The target was an OB-fold protein from Enterobacteriaceae, possibly a single domain of it, with the sequence: MNMMISYQELVRTFPSMTNPEQSQVADSKPKVPASDDAIYRTKALALAELYKANEVAADDKIGGRKVEVTGTVQDITKNFTDDVVLKLESGNRFMPVSLSMSDSEKAKASKLEKGQKITVTCEKMQFFIGAPSGGNCTFN

The starting design was an 81-residue minibinder: DKELLKSLYKISKFEMEMRNLKIKITEEELRNRYQKNKKLLKYLYKKQKRKGNKKIAELLKIMSTQLETAFKYAIEELFNQ

The two are predicted to dock like this:
């Protein structure tokens, strides 16, 4: 199967590369039913499946809310800016749910072990090159 | 910037080859290619951050994290199993 990312997909993903004055991603107005909480609560496996099925529908369902994710730690890494990234099992180890931890949580996140079940809340969630990516995440 | 997009296309193609275990080179060559692309992403991140392109810089960080994951498990599947 050819799962190659096309040039047009990269342009769509990185829109400001072709027009550096391109406006930022606009804030979505919530379209969440009135009975829902301010936080979208989910499991890492379910979140990965939601995005895999329909990325647009997943974004609409989340509605720009903070996302609370519960899942099993697959890996704990640092990126090149020394952020701690928790990678949660998603059903495909090549495409885990990646959670960039806030600076205040680095020490706690660094003590986690593979196989632990954890819950964190992320300020935003997005789908990038086949996997969910959460930003500015904190422990509950 | 067409040069940035060309670089990102090559890196994403390499990542997809690893995700699909379509690697025909030696472990040493794979590691070298990964290190080169990791360094390139770090360079592009710094360049975009200096230009004030914060969104692009953030996406480059995410891309680096995904490339690392693909590399780790490609090495494990192809050469350590």
């Amino acid at each position: 199967m050819n799962m190659m990312i096309s040039y047009q997909e990269l342009v769509r993903t990185f829109p400001s590369m072709t027009n550096p004055e391109q406006s930022q991603v606009a804030d979505s107005k919530p379209k969440v039913p009135a009975s829902d909480d301010a936080i979208y609560r989910t499991k890492a496996l379910a979140l990965a499946e939601l995005y895999k099925a329909n990325e647009v529908a997943a974004d609409d369902k989340i509605g720009g809310r903070k996302v609370e994710v519960t899942g099993t730690v697959q890996d704990i890494t640092k990126n090149f800016t020394d952020d701690v990234v928790l990678k949660l099992e998603s059903g495909n180890r090549f495409m885990p749910v990646s959670l960039s931890m806030s600076d205040s949580e680095k020490a706690k996140a660094s003590k986690l072990e593979k196989g632990q079940k954890i819950t964190v809340t992320c300020e935003k969630m997005q789908f990038f090159i086949g996997a969910p990516s959460g930003g500015n995440c904190t422990f509950n | 910037d067409k040069e940035l997009l060309k670089s990102l296309y090559k890196i994403s193609k390499f990542e997809m080859e690893m995700r699909n275990l379509k690697i025909k080179i030696t472990e040493e060559e794979l590691r070298n290619r990964y290190q080169k692309n990791k360094k390139l992403l770090k360079y592009l991140y710094k360049k975009q951050k200096r230009k004030g392109n914060k969104k692009i810089a953030e996406l480059l960080k995410i891309m680096s994290t995904q490339l690392e994951t693909a590399f780790k498990y490609a090495i494990e599947e192809l050469f350590n199993q």

The site spanned helices, strands and loops of the target. Binder helix 1 lay against the target's hydrophobic N-terminal region, including Y7, L10, F14 and M17, and helix 2 met the target loop at F80 and T81. Helix 3 ran past target F128, I129 and F94 and reached the charged target residues D75, D83, K87 and R93.

All structures and binding outcomes described here were computed, and none was measured. Each step changed the best design so far, called the parent sequence.

## Step 1: position 65

T65→V was evaluated and was predicted to bind about as strongly as the parent sequence, which was retained. In helix 3, threonine had only grazed target N79, V85, K87 and S98. Valine, similar in shape but nonpolar, settled against target V85 without evident benefit.

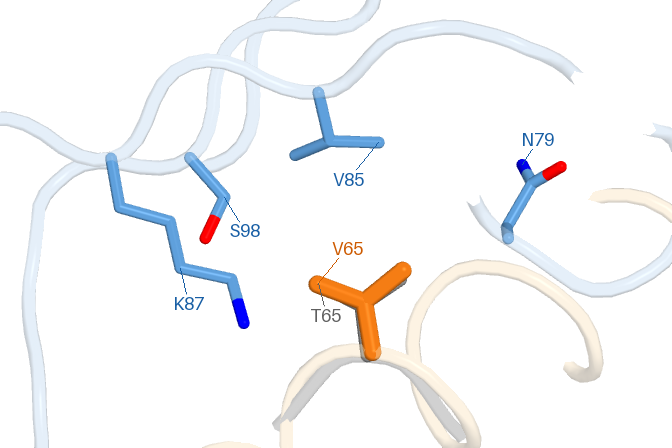
T65→V near target N79, V85, K87 and S98, with the old side chain gray, the new one orange and target residues blue. Only one of the repeated predictions is pictured each time, with dashes for its possible hydrogen bonds; some don't hold up in repeat predictions, and the text doesn't count them.

## Step 2: position 45

With Y45→R, the binder was predicted to bind far less tightly, and the change was dropped. The helix 2 tyrosine had rested on target F80 and T81, whereas the variant could not be placed reliably. A flexible, charged side chain was probably a poor substitute for a ring beside that phenylalanine.

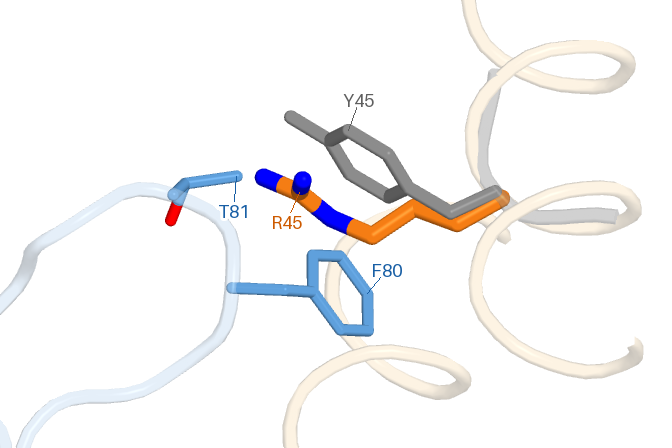
Y45→R, laid onto the parent's pose, beside target F80 and T81.

## Step 3: positions 1, 19, 72 and 73

Modelling indicated that D1→E, R19→Y, K72→I and Y73→F greatly weakened the interface, and none was kept. No dependable binding arrangement emerged. In the parent, binder R19 had hydrogen-bonded to the target I129 backbone, binder K72 had paired with target D75, and binder Y73 had hydrogen-bonded to target Q74. Losing these polar interactions together may have been responsible.

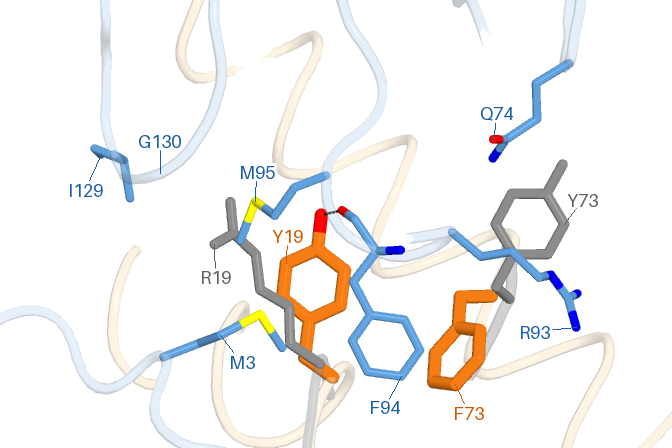
R19→Y and Y73→F near target Q74, R93, F94, M95 and I129.

## Step 4: positions 5, 41, 61 and 73

Together, L5→T, L41→F, K61→E and Y73→H were expected to disfavor complex formation strongly and were discarded. Binder E61 put a negative charge beside target D83, where lysine had formed a salt bridge, and the smaller T5 lost target L10 and M17. These losses plausibly outweighed the new packing of binder F41 on target F80. Binder H73 preserved the tyrosine's partners.

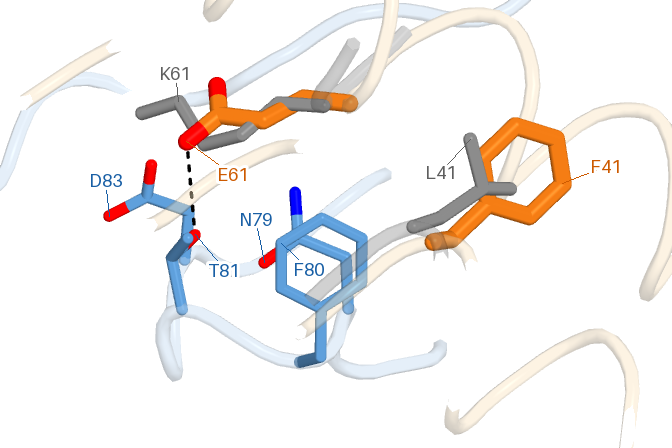
K61→E and L41→F beside target N79, F80, T81 and D83.

## Step 5: positions 12, 16, 76 and 77

The binder bearing S12→A, M16→F, E76→D and E77→F underperformed the parent sequence in the prediction and was set aside. Binder A12 and F16 still lay against the target's N-terminal region. In helix 3, however, both salt bridges to target R93 disappeared, which was the likelier cost.

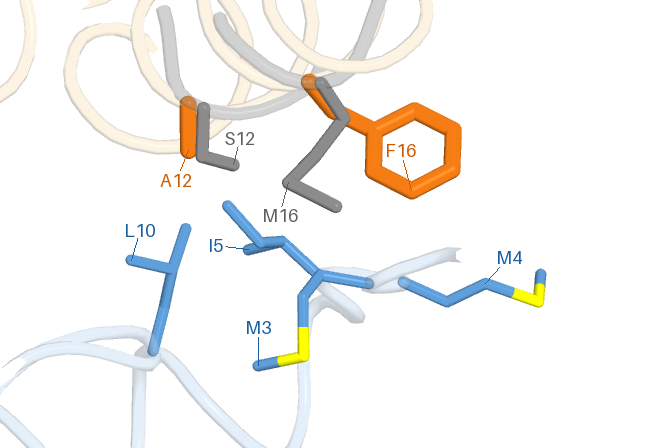
M16→F and S12→A beside target M3, M4, I5 and L10.

## Step 6: position 22

This step concerned K22→L: predicted binding improved, and the variant became the parent sequence. The loop lysine had only brushed target N2, and leucine made no lasting contact. Elsewhere, binder K13 and N20 gained packing on target M4 and M3, respectively, suggesting an indirect benefit.

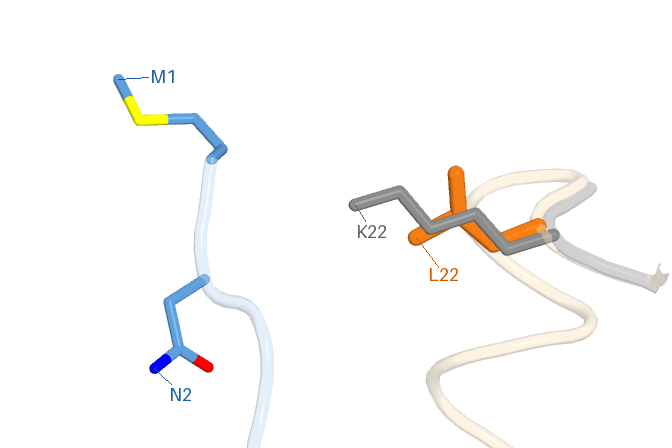
K22→L near target M1 and N2.

## Step 7: positions 2, 63, 69 and 70

K2→E, M63→I, T69→D and A70→S were evaluated together; predicted binding was much weaker, and the parent sequence stood. The variant's placement was too uncertain to assign contacts. Binder T69 had hydrogen-bonded to target K87 while lying against target F94 and P96, so a charged aspartate may have been costly to bury. Binder M63's packing on target F128 and I129 was also at stake.

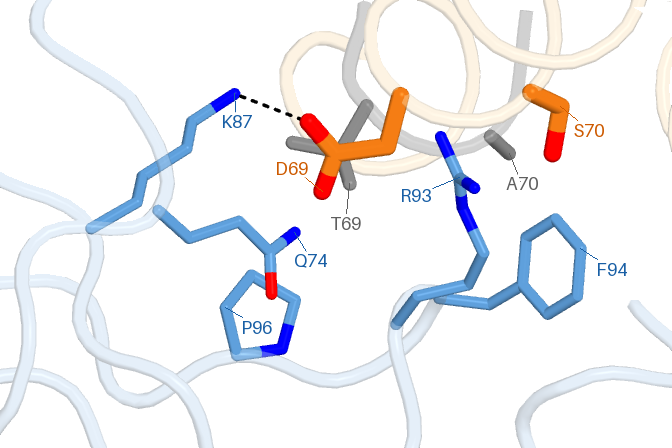
T69→D and A70→S near target K87, F94 and P96.

## Step 8: positions 16, 45, 64 and 66

With M16→V, Y45→F, S64→M and Q66→R, the modelled binder held the target less tightly and was not carried forward. Binder V16, F45 and M64 kept their predecessors' partners. Binder R66 added a hydrogen bond to the target I129 backbone, while binder R19 lost its hold on that residue, suggesting that the arginines competed.

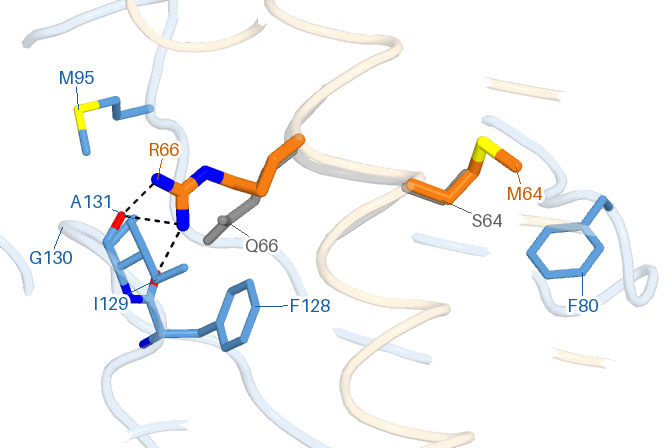
Q66→R and S64→M near target F80, F128 and I129.

## Step 9: position 65

According to the model, T65→V, now alongside binder L22, left the interface about as strong as before. Valine again exchanged several glancing contacts for packing on target V85, apparently an even trade, and the change was not adopted.

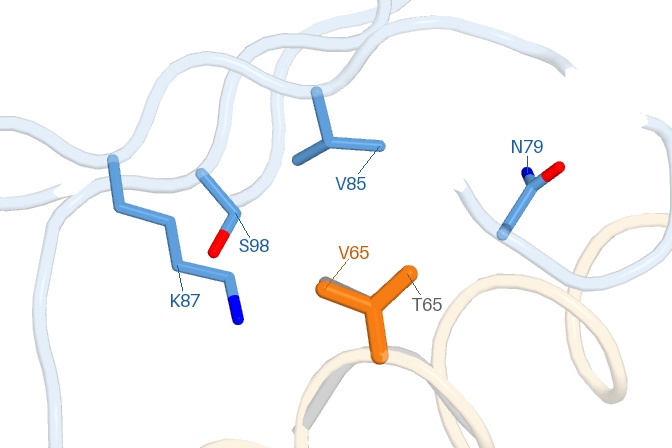
T65→V among target N79, V85, K87 and S98.

## Step 10: positions 6, 32, 65 and 77

K6→R, N32→A, T65→V and E77→D were predicted to favor complex formation, and all entered the parent sequence. Binder positions 6 and 32 had no persistent target contact before or after. Binder V65 met target V85, and binder D77 maintained the salt bridge to target R93. Since the valine alone had been neutral, the contacts did not explain the gain.

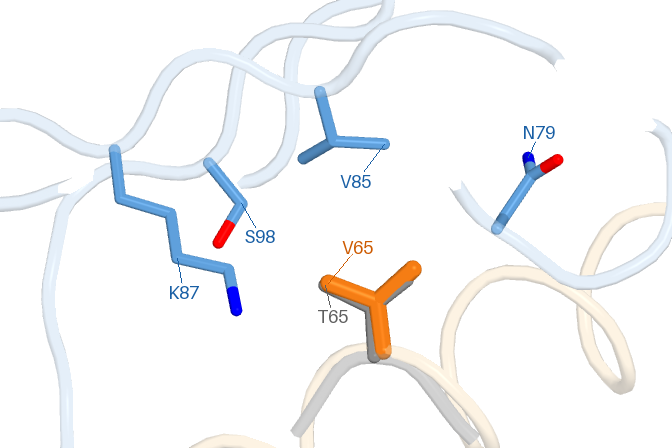
T65→V beside target N79, V85, K87 and S98.

## Step 11: positions 5, 15, 47 and 56

The binder bearing L5→M, E15→I, K47→I and I56→T outperformed the parent sequence in computed binding and replaced it. In helix 1, the longer, flexible M5 kept target Y7, V11 and M17 and also reached L10 and F14. Binder T56 stayed against target F14 and added a hydrogen bond to target S16. Neither new isoleucine engaged the target steadily. Positions 5 and 56 were thus plausible contributors, although neither was tested alone.

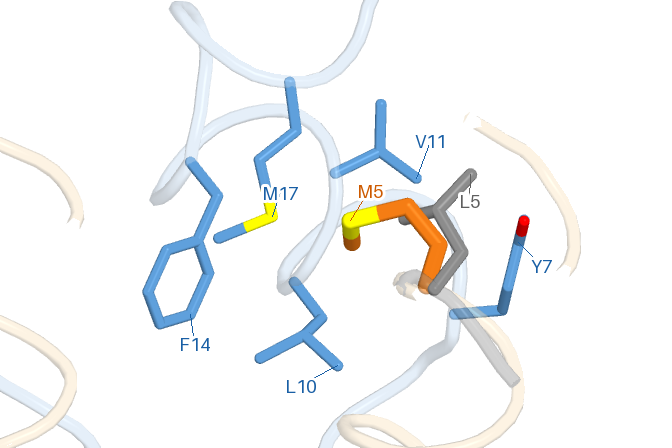
L5→M among target Y7, L10, V11, F14 and M17.

## Step 12: positions 41, 61, 63 and 77

The changes examined here were L41→F, K61→L, M63→I and D77→G: predicted binding worsened sharply, and all were dropped. Binder L61 still lay on target F80 and T81 but could not pair with target D83, and binder G77 gave up target R93. Binder I63 exchanged target F128 for F14, while F41 remained peripheral. The lost salt bridges offered the simplest explanation, despite a new one between binder E58 and target K124.

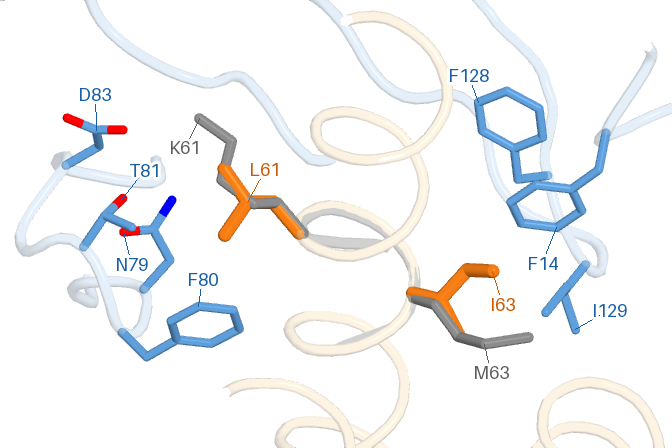
K61→L and M63→I near target F14, F80, D83, F128 and I129.

## Step 13: position 2

On evaluation, K2→Y was predicted to bind about as strongly as the parent sequence and was not kept. At the start of helix 1, both side chains merely skimmed target Y7, probably too lightly for the ring to matter.

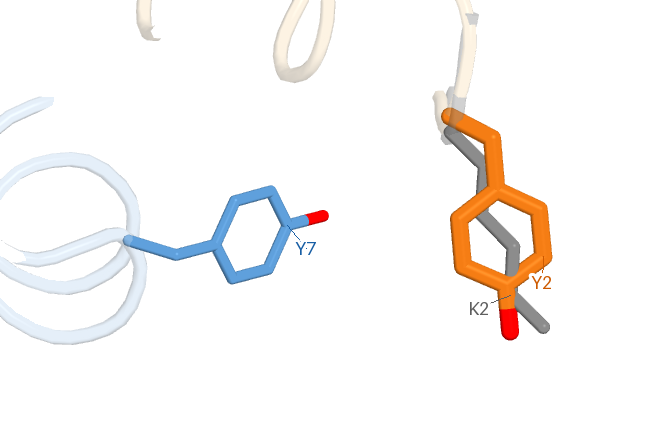
K2→Y near target Y7.

## Step 14: position 76

With E76→M, the modelled binder appeared to bind about as tightly, leaving the parent sequence unchanged. The salt bridge to target R93 gave way to a marginal contact. Neighboring binder D77 also paired with that arginine and may have sufficed.

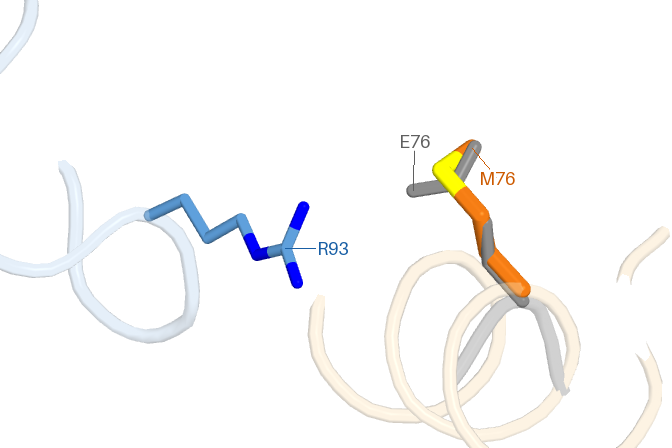
E76→M near target R93.

## Step 15: positions 21, 65, 73 and 77

The model indicated that L21→D, V65→I, Y73→R and D77→N weakened the interface severely, so none was retained. Binder R73 lost the hydrogen bond to target Q74 and brought positive charge near target R93, just as binder N77 reduced a salt bridge there to a hydrogen bond. Binder D21 abandoned target F94, whereas I65 still met target V85. Repulsion and lost hydrophobic packing probably both contributed.

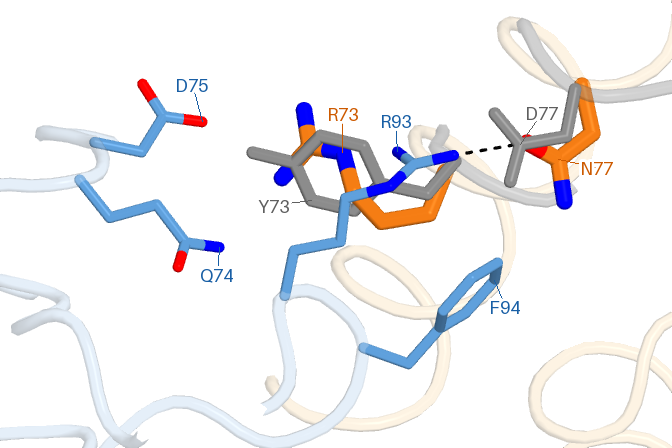
Y73→R and D77→N near target Q74, D75, R93 and F94.

## Step 16: positions 18, 45, 61 and 66

M18→F, Y45→W, K61→I and Q66→R were expected to disfavor complex formation heavily and were rejected. Binder W45 kept the tyrosine's partners, and F18 made no stable contact. Binder R66 formed new hydrogen bonds, including to target S98 and S133, but binder R19 again lost its bond to target I129. Binder I61 also lacked the salt bridge to target D83, and binder L21 left target F94. The added bonds apparently could not compensate.

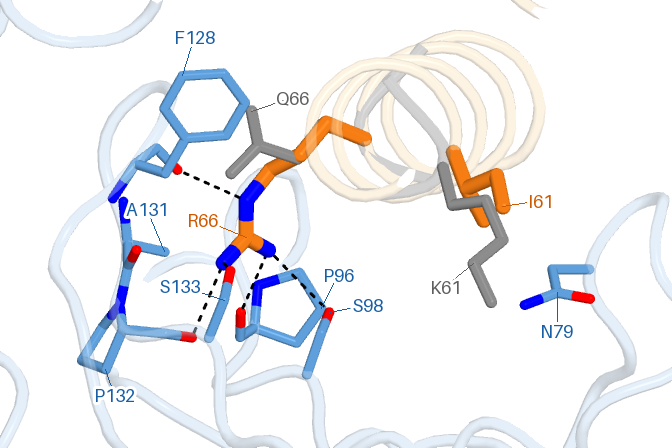
Q66→R and K61→I near target N79, P96, S98, F128 and S133.

## Step 17: positions 19, 42, 53 and 68

The binder bearing R19→K, K42→E, N53→L and E68→D fell short of the parent sequence in predicted binding and was discarded. Binder K19 kept the backbone hydrogen bond to target I129 but no longer packed against it, a contact that binder I15 picked up. Binder E42 stayed on target F80, and positions 53 and 68 lost only faint contacts. These modest differences did not identify a cause.

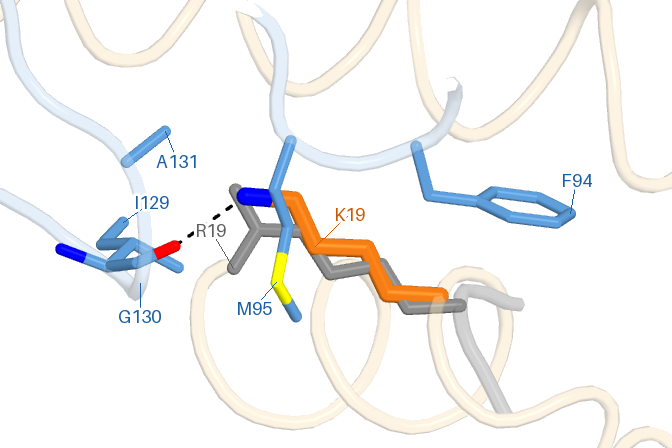
R19→K near target F94, M95 and I129.

## The resulting design

The best design came from step 11 and was predicted to bind far better than the start. It carried L5→M, K6→R, E15→I, K22→L, N32→A, K47→I, I56→T, T65→V and E77→D.

Its sequence was: DKELMRSLYKISKFIMEMRNLLIKITEEELRARYQKNKKLLKYLYKIQKRKGNKKTAELLKIMSVQLETAFKYAIEDLFNQ

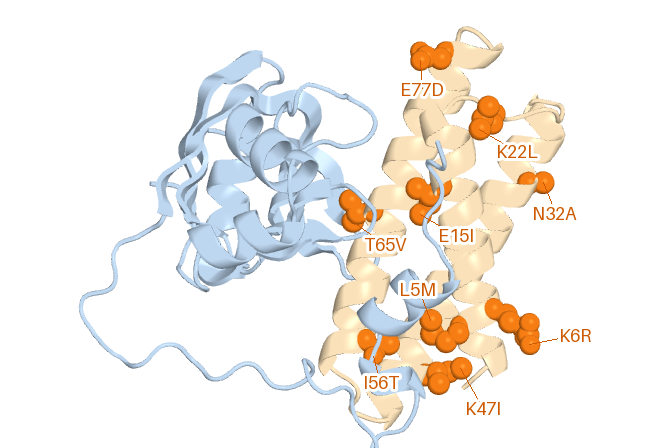
The final complex, with the target pale blue, the binder pale orange and side chains that differ from the start as orange spheres.

## What the predictions favored

The predictions favored broad hydrophobic packing supported by specific polar interactions. Binder L4, M5 and L8 covered the target patch around F14 and M17, where the small hydroxyl-bearing binder T56 also bonded to target S16. Nonpolar binder L59, I62 and M63 gathered around target F128, binder L21 met target F94, and aromatic binder Y45 lay against target F80.

The preferred polar arrangement paired binder K61 with target D83 and binder K72 with target D75, and kept an acidic side chain within reach of target R93. Binder R19 and Q66 bonded to the target backbone at I129 and F128, while binder T69 and Y73 bonded to target K87 and Q74.

The clearest change to avoid was arginine at binder position 45, which was strongly disfavored on its own. Variants also fared worse when they replaced binder R19 or K61, introduced arginine at 66 or 73, placed aspartate at 21 or 69, or lost both salt bridges to target R93. Those changes always came in groups, so their individual costs remained inferences.